Nanobody variants against the transcriptional repressor NrdR

The starting design is a 124-residue nanobody (VHH) that has no well-defined position on its target, the transcriptional repressor NrdR. All structures here are models, and the changes in binding are estimated from them without any experimental test.

Target sequence: MKCPFCGAEETKVTDSRDSSEAFEIRRRRECEKCQKRFTTYERIESHPLVVIKKDGRREGFSVEKLMSGIVKSCQKREVSVEKMEEAGREIESSLRNEDKSEIPSGVIGELVAKKLKRLDKVAYIRFASIYKDFEDVTDFEREIKLIKR

Starting design: EVQLVESGGGVVQPGRSLRLSCAASGFTNPLYIMHWVRQAPGKGLEWIGNIALRFFTRYNPSLKSLVTISRDDSTNTLYLQMNSLRAEDTAIYYCAKQDLVNPGDPRSFNFDYWGKGTLVTVSS

Predicted starting complex, target first:
């Protein structure tokens, strides 16, 4: 890795520490030319996912939108945060395990509906009503704003 | 009441690393997103990144290689690790809280609660 101070090509790792479930490694490095020290973080880079909407538009996959949809569907239900996180993580993992970088929005909607059906029937019915009434589940946040609670 | 208190700012030499903390309190709903935002002198707000729930992180692509966001759920503390600091990283750094139910575009900066900020000055 290049030294950020002098541009030398040779830096050495003097310390490494694993951190968290995020598969991140903290490394302390020293430049062999200028002797300055710095810290780097090494992360697994996730493959970018693109969502293809029914009208042909493309947008980046957003875990925030996915989790918002699950959370809204489970409002006032006795579904734990841990179960919602697990569902979101499993959906994201399933999408990233495909050997594809582009995903139709309908596939995401089907995965969410499947998870919600296992979690809570009322949450599933809420999601399914909205999904059937709207053609693009990735705009789920906008469509939920139109529904009174 | 929701309170967000940033700490860890100060004067730091170029090339050094710094970790900022944001102590969060006053809420029991675990369904939220935490953001880091900065404002350099005379500039607008710049979104650094976020963490949704416990570990779903996202970063501003221009800063992705320089920063790490993490969180300690046992202390409800958010962290921003910044590496290889440069003079252009001089700014007031804010943490902000957003309800996960209605997340907006982070570049709109429409967050529900903001900390008061902590100043980081990078100078030799």
């Amino acid at each position: 890795m290049k030294c950020p101070f002098c541009g030398a090509e040779e830096t050495k790792v003097t310390d490494s520490r694993d951190s968290s479930e995020a598969f991140e490694i903290r490394r302390r490095r020293e430049c062999e030319k200028c002797q300055k020290r710095f810290t780097t973080y090494e992360r697994i880079e996730s493959h970018p996912l693109v969502v293809i909407k029914k009208d042909g538009r493309r947008e980046g996959f957003s875990v925030e939108k996915l989790m918002s949809g699950i959370v809204k569907s489970c409002q006032k239900r006795e579904v734990s945060v841990e179960k919602m996180e697990e569902a979101g993580r499993e959906i994201e993992s399933s999408l990233r395990n495909e050997d594809k970088s582009e995903i139709p929005s309908g596939v995401i909607g089907e995965l969410v509906a499947k998870k919600l059906k296992r979690l809570d029937k009322v949450a599933y019915i809420r999601f399914a009503s909205i999904y059937k009434d709207f053609e693009d589940v990735t705009d789920f946040e906008r469509e939920i704003k139109l529904i009174k609670r | 009441e929701v309170q967000l208190v940033e700490s860890g700012g100060g004067v730091v030499q170029p090339g050094r690393s710094l970790r900022l903390s944001c102590a969060a309190s006053g809420f029991t709903n675990p369904l939220y997103i935490m953001h880091w935002v900065r404002q350099a002198p005379g500039k607008g707000l710049e979104w650094i990144g976020n963490i949704a729930l416990r570990f779903f992180t996202r970063y501003n692509p221009s800063l992705k290689s320089l920063v790490t966001i993490s969180r300690d759920d046992s202390t409800n503390t958010l962290y921003l690790q910044m590496n290889s600091l440069r003079a252009e990283d001089t700014a007031i750094y804010y943490c902000a809280k957003q309800d996960l139910v209605n997340p907006g575009d982070p570049r709109s900066f429409n967050f529900d609660y903001w900390g008061k900020g902590t100043l980081v000055t990078v100078s030799s």

Residues are numbered sequentially along each chain, not by an antibody scheme. Every mutation is in the binder, and each design is compared with its parent, the best design up to that point.

1. F56Y+N102R adds a hydroxyl to a CDR2 ring and puts a long, positive side chain in CDR3. With the parent's placement uncertain, neither original residue has known partners. The pair is predicted to impair binding. The variant is no easier to place, and the cost cannot be assigned to either mutation.

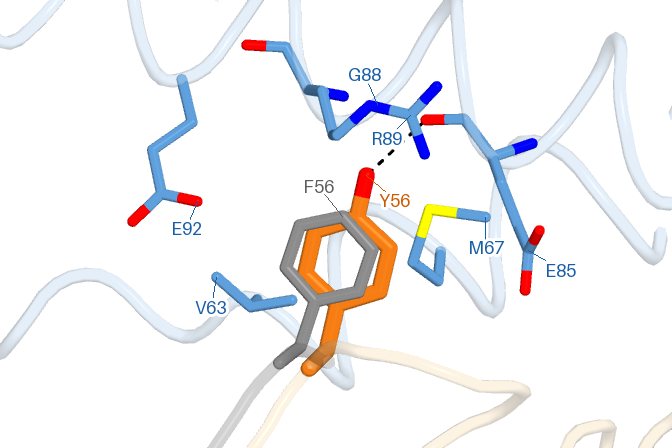
F56Y near target V63, M67, E85 and R89, with the old side chain in gray, the new one in orange and target residues in blue. Only one of the repeated predictions is pictured each time, with dashes for its possible hydrogen bonds; some don't hold up in repeat predictions, and the text doesn't count them.

2. R58K keeps a positive charge in CDR2 but trades arginine, whose contacts are undefined, for the shorter lysine. This design is expected to be a weaker binder. No reliable contacts emerge, though the result suggests that charge alone does not satisfy this position.

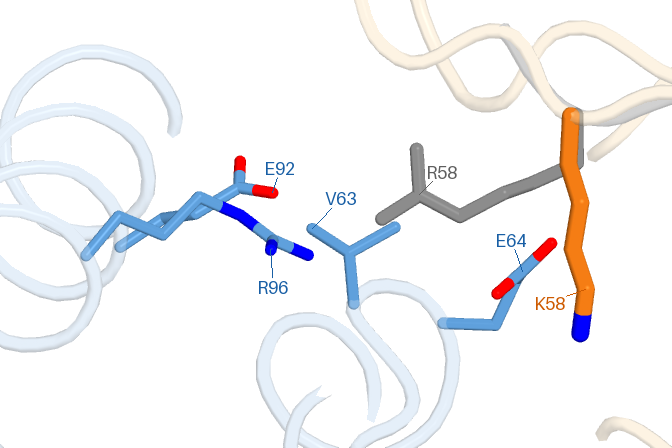
R58K with target V63, E64, E92 and R96.

3. R54K makes the same exchange at another CDR2 arginine with no established partner. The mutation is computed to be unfavorable, and the binding geometry stays unresolved. Lysine's amine may be a poor substitute for the flat guanidinium group, which can donate hydrogen bonds over a wider span.

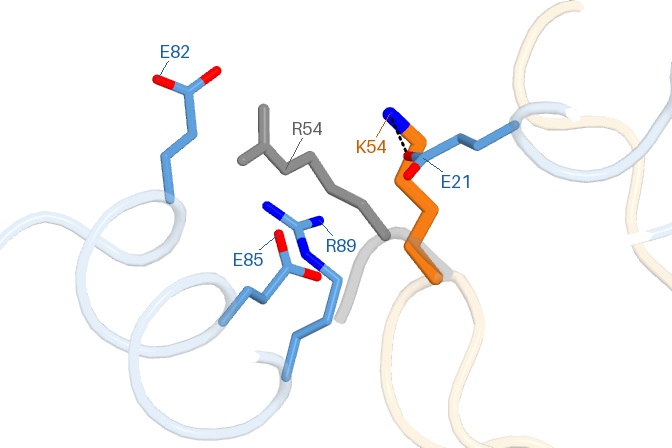
R54K with target E21, E82, E85 and R89.

4. L100Y replaces a CDR3 leucine, also without assignable contacts, with a larger ring bearing a polar tip. It is predicted to impair binding. The model is too uncertain to show why, but the position may prefer a compact aliphatic side chain.

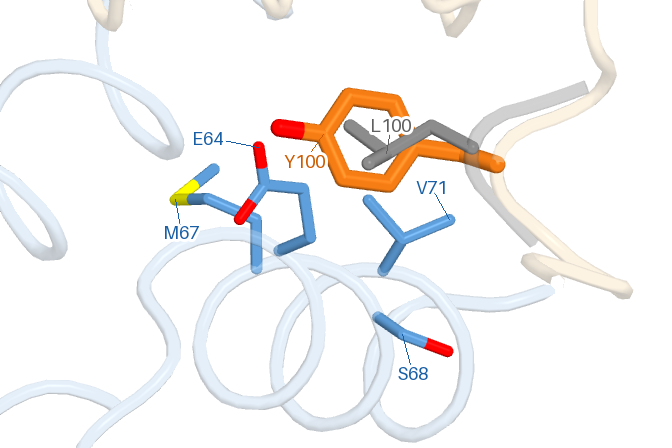
L100Y beside target E64, M67, S68 and V71.

5. L53Y+R54K combines the lysine at 54 with a tyrosine next to it in CDR2, where the parent offers no dependable contacts. A weaker binder is expected, again without a settled position. R54K is already computed to be unfavorable alone, so this says little about the tyrosine.

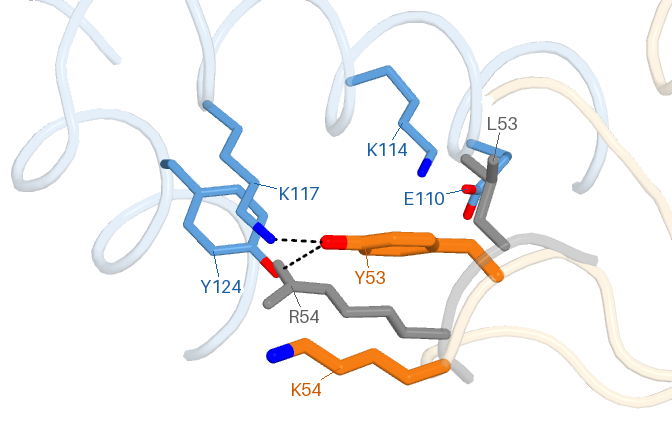
L53Y+R54K near target E110, K114, K117 and Y124, with the parent laid onto the new pose.

6. R58M removes the charge from CDR2 position 58 while keeping a long, flexible chain. The arginine's partners are still unknown. The change is computed to be unfavorable and leaves the placement in doubt. Since neither lysine nor methionine stands in for arginine, the guanidinium group itself probably matters.

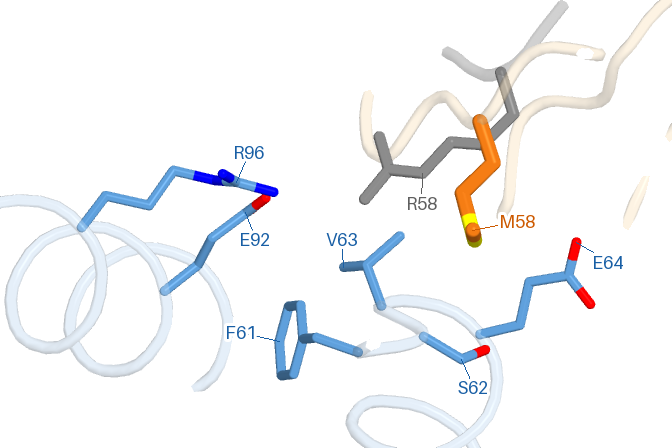
R58M with target F61, S62, V63 and E64.

7. V101L lengthens a hydrophobic CDR3 side chain by one carbon, at a valine with no defined contacts. It is predicted to improve binding, and this design becomes the parent. The nanobody now takes a definite position on a helical surface. L101 rests against target V71, K72 and Q75 and forms a backbone hydrogen bond with K72. Leucine's extra reach likely lets it cover V71 and the hydrocarbon stem of K72.

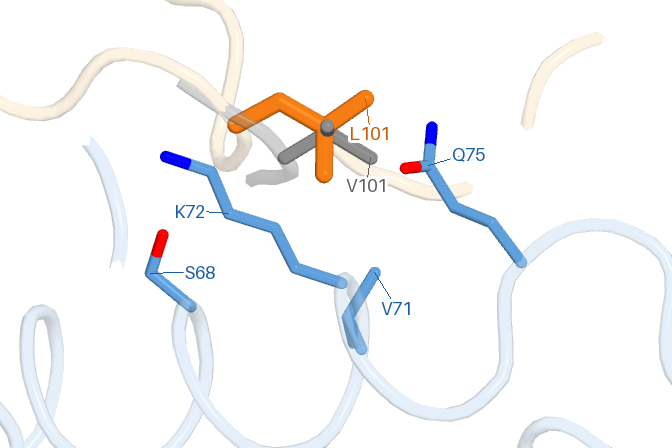
V101L beside target S68, V71, K72 and Q75.

8. L31N puts a polar amide in place of a CDR1 leucine that touches target V71. Predicted binding is essentially unchanged, and the parent stays. N31 also touches V71, which suggests that leucine's hydrophobicity earns little at this contact.

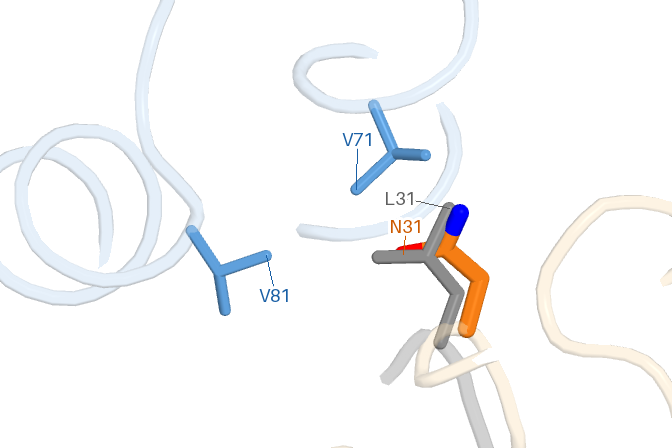
L31N with target V71 and V81.

9. L101R+P103H alters two CDR3 residues: L101, which lies against target V71, K72 and Q75, and P103, which meets target S68. The design is expected to be a much weaker binder and loses its defined position. Arginine would bring a positive charge close to target K72, while histidine removes proline's restraint on the loop. Either could be responsible.

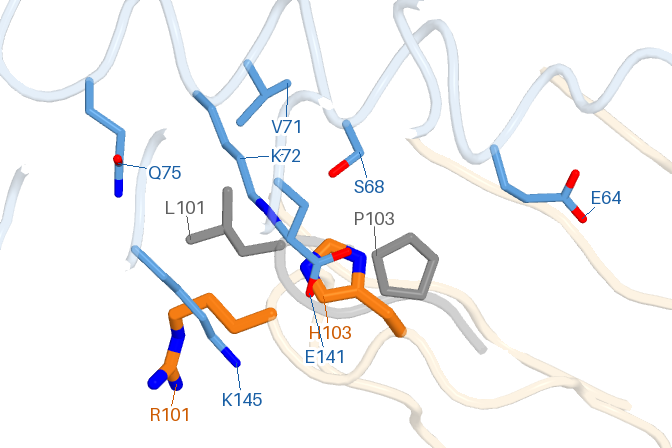
L101R+P103H laid onto the parent's pose, near target S68, V71, K72 and Q75.

10. F55W enlarges a CDR2 ring that lies against target E85 and R89. The mutation is predicted to impair binding, and the nanobody can no longer be placed reliably. The indole may be too bulky to fit beside these two long, charged side chains.

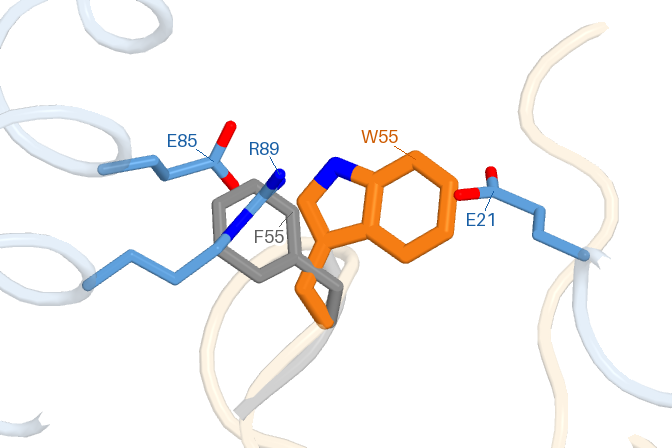
F55W with target E21, E85 and R89.

11. F55D+F56V replaces adjacent CDR2 rings with an acid and a small branched residue. In the parent, F55 touches target E85 and R89, and F56 nestles among target V63, M67, E85, G88 and R89. The pair is computed to be strongly unfavorable, and no dependable interface remains. Aspartate may be repelled by E85, and valine may leave much of the F56 site empty, but the effects are not separated.

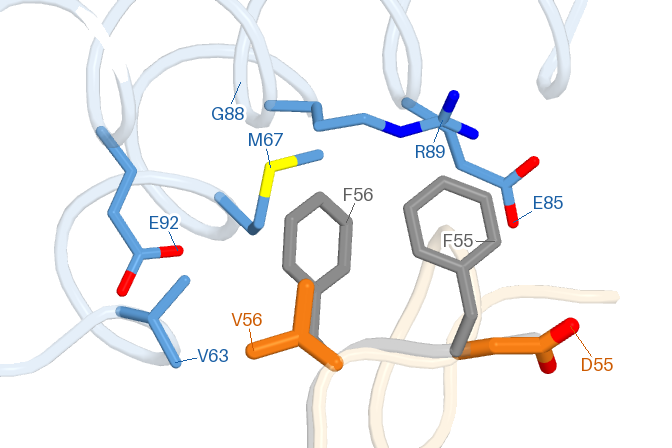
F55D+F56V laid onto the parent's pose, near target V63, M67, E85, G88 and R89.

12. F56M+L100Y swaps that same F56 ring for a flexible chain and puts tyrosine in CDR3, where L100 contacts target M67 and S68 and has a backbone hydrogen bond with S68. A far weaker binder is expected, with no clear placement. L100Y is computed to be unfavorable alone in design 4, so methionine need not account for the loss.

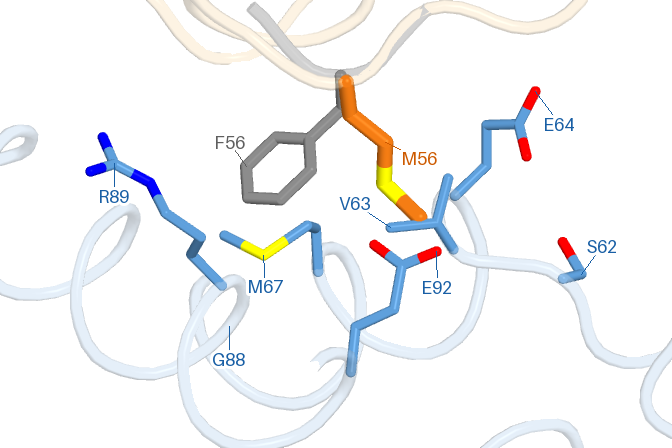
F56M laid onto the parent's pose, near target V63, M67, G88 and R89.

13. F55I exchanges the CDR2 ring against target E85 and R89 for a smaller, beta-branched hydrophobic residue. It is predicted to improve binding greatly and joins V101L in the new parent. I55 keeps the contact with E85 and gains a backbone hydrogen bond with R89. The nanobody also shifts: its R58 stops packing against target E64, and its framework residues K64 and V67 lose backbone hydrogen bonds with target R43. A compact nonpolar side chain may let CDR2 seat better on the helix, which would also fit the results with tryptophan and aspartate.

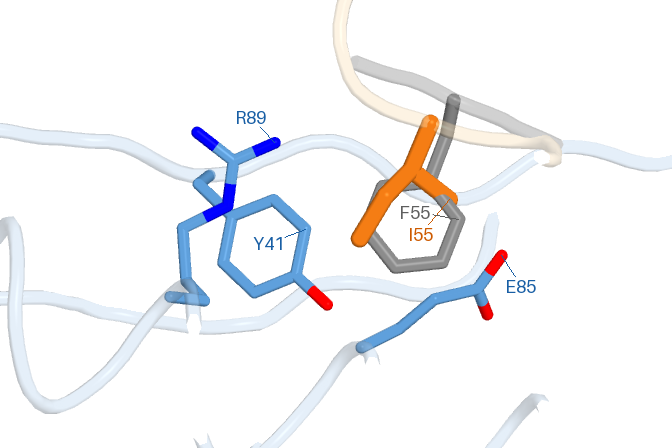
F55I near target Y41, E85 and R89, with the parent laid onto the new pose.

14. L31F+S108D places a ring in CDR1, where leucine touches target V71, and an acid in CDR3, where serine has no consistent partner. This design is expected to be a stronger binder, and both mutations are carried forward. F31 reaches beyond V71 to target V81 and M84, while D108 makes no lasting contact. Fuller coverage of this hydrophobic patch is a plausible explanation, although neither mutation is tested alone.

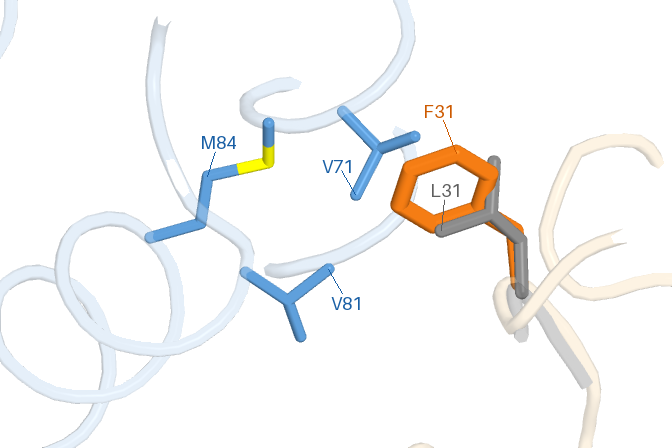
L31F near target V71, V81 and M84, with the parent laid onto the new pose.

15. L100F+P103V changes two CDR3 residues while keeping both nonpolar. In the parent, L100 lies against target E64, M67 and S68, and P103 against target K65 and S68. The pair is predicted to impair binding severely. F100 keeps M67, S68 and the backbone hydrogen bond but trades E64 for target V71, and V103 touches E64, K65 and S68. Binder L101, meanwhile, loses its contact with V71 and its backbone hydrogen bond with target K72. The ring may crowd out its neighbor, or the loop may change shape without proline.

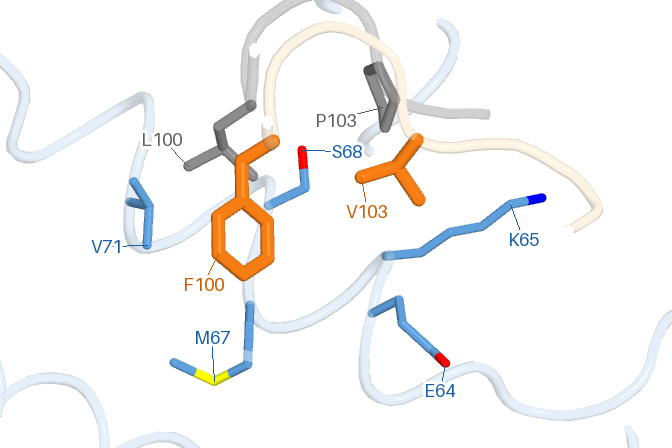
L100F+P103V beside target E64, K65, M67, S68 and V71.

16. F31Y adds a hydroxyl to the CDR1 ring covering target V71, V81 and M84. The mutation is computed to be about neutral, and the parent keeps phenylalanine. Y31 touches the same residues, so the ring seems to supply the packing, with the hydroxyl merely tolerated.

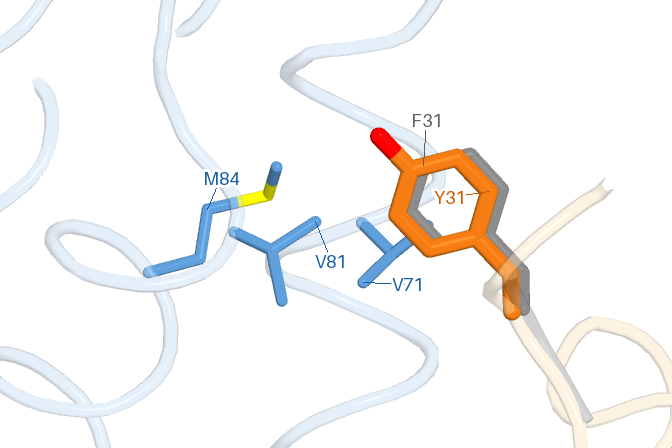
F31Y near target V71, V81 and M84, with the parent laid onto the new pose.

17. F56L+P103D replaces the CDR2 ring among target V63, M67, E85, G88 and R89, along with the CDR3 proline against target K65 and S68. The result is expected to be a much weaker binder, and its position on the target becomes uncertain. Leucine may fill the ring's site poorly, or aspartate may loosen CDR3 and be costly to bury.

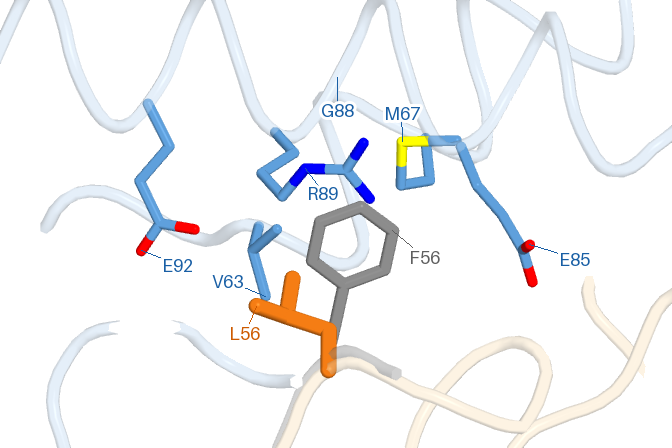
F56L laid onto the parent's pose, near target V63, M67, E85, G88 and R89.

18. I55D+F56Y makes two CDR2 residues more polar: I55, which touches target E85, and F56, which spans from target V63 and M67 to E85, G88 and R89. The combination is computed to be highly unfavorable and yields no trustworthy placement. Likely causes are an acid next to E85, a hydroxyl forced into a snug site, or both. Each mutation appears in an earlier pair predicted to impair binding, but neither is isolated.

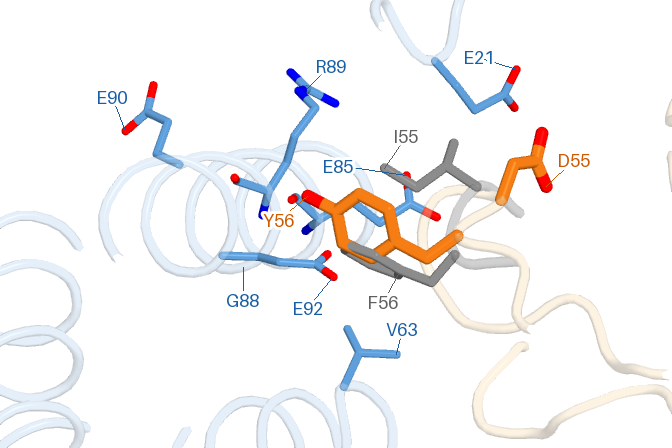
I55D+F56Y laid onto the parent's pose, near target V63, E85, G88, R89 and E92.

The best design overall is design 14, which carries L31F+F55I+V101L+S108D relative to the start. It is expected to be a much stronger binder than the starting design, and its modeled interface is well defined.

Final design: EVQLVESGGGVVQPGRSLRLSCAASGFTNPFYIMHWVRQAPGKGLEWIGNIALRIFTRYNPSLKSLVTISRDDSTNTLYLQMNSLRAEDTAIYYCAKQDLLNPGDPRDFNFDYWGKGTLVTVSS

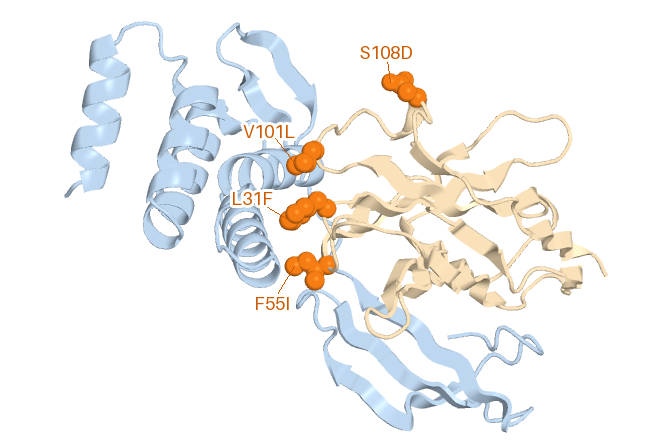
The final complex, with the target in pale blue, the binder in pale orange and the side chains that differ from the start as orange spheres.

The predictions favor a binder that lays closely fitted hydrophobic side chains across the target's helices, at V63 to K72 and V81 to R89, with arginines meeting the glutamates there. In CDR2, binder R54 forms a salt bridge and a backbone hydrogen bond with target E85, which binder L53 also touches. Binder R58 forms a salt bridge with target E64, supported by a hydrogen bond from binder N50 and packing from I33. These pairings may explain the preference for arginine, although the substitutions were made before the nanobody had a defined position.

Position 55 does best with a compact hydrophobic residue, isoleucine, in preference to an aromatic ring. Binder F56 bridges the two helical stretches and is worth keeping: every design that replaces it is predicted to bind more weakly, though each also carries a second mutation.

In CDR3, the models favor leucine at both 100 and 101, with backbone hydrogen bonds to target S68 and K72 respectively, and proline at 103. In CDR1, phenylalanine or tyrosine at 31 covers target V71, V81 and M84, with binder P30 also touching V81. D108 has no demonstrated role.

The predictions argue against lysine at 54, lysine or methionine at 58, tryptophan at 55 and tyrosine at 100. On the evidence of paired mutations only, they also discourage an acid at 55, phenylalanine at 100, arginine at 101 and the loss of proline at 103.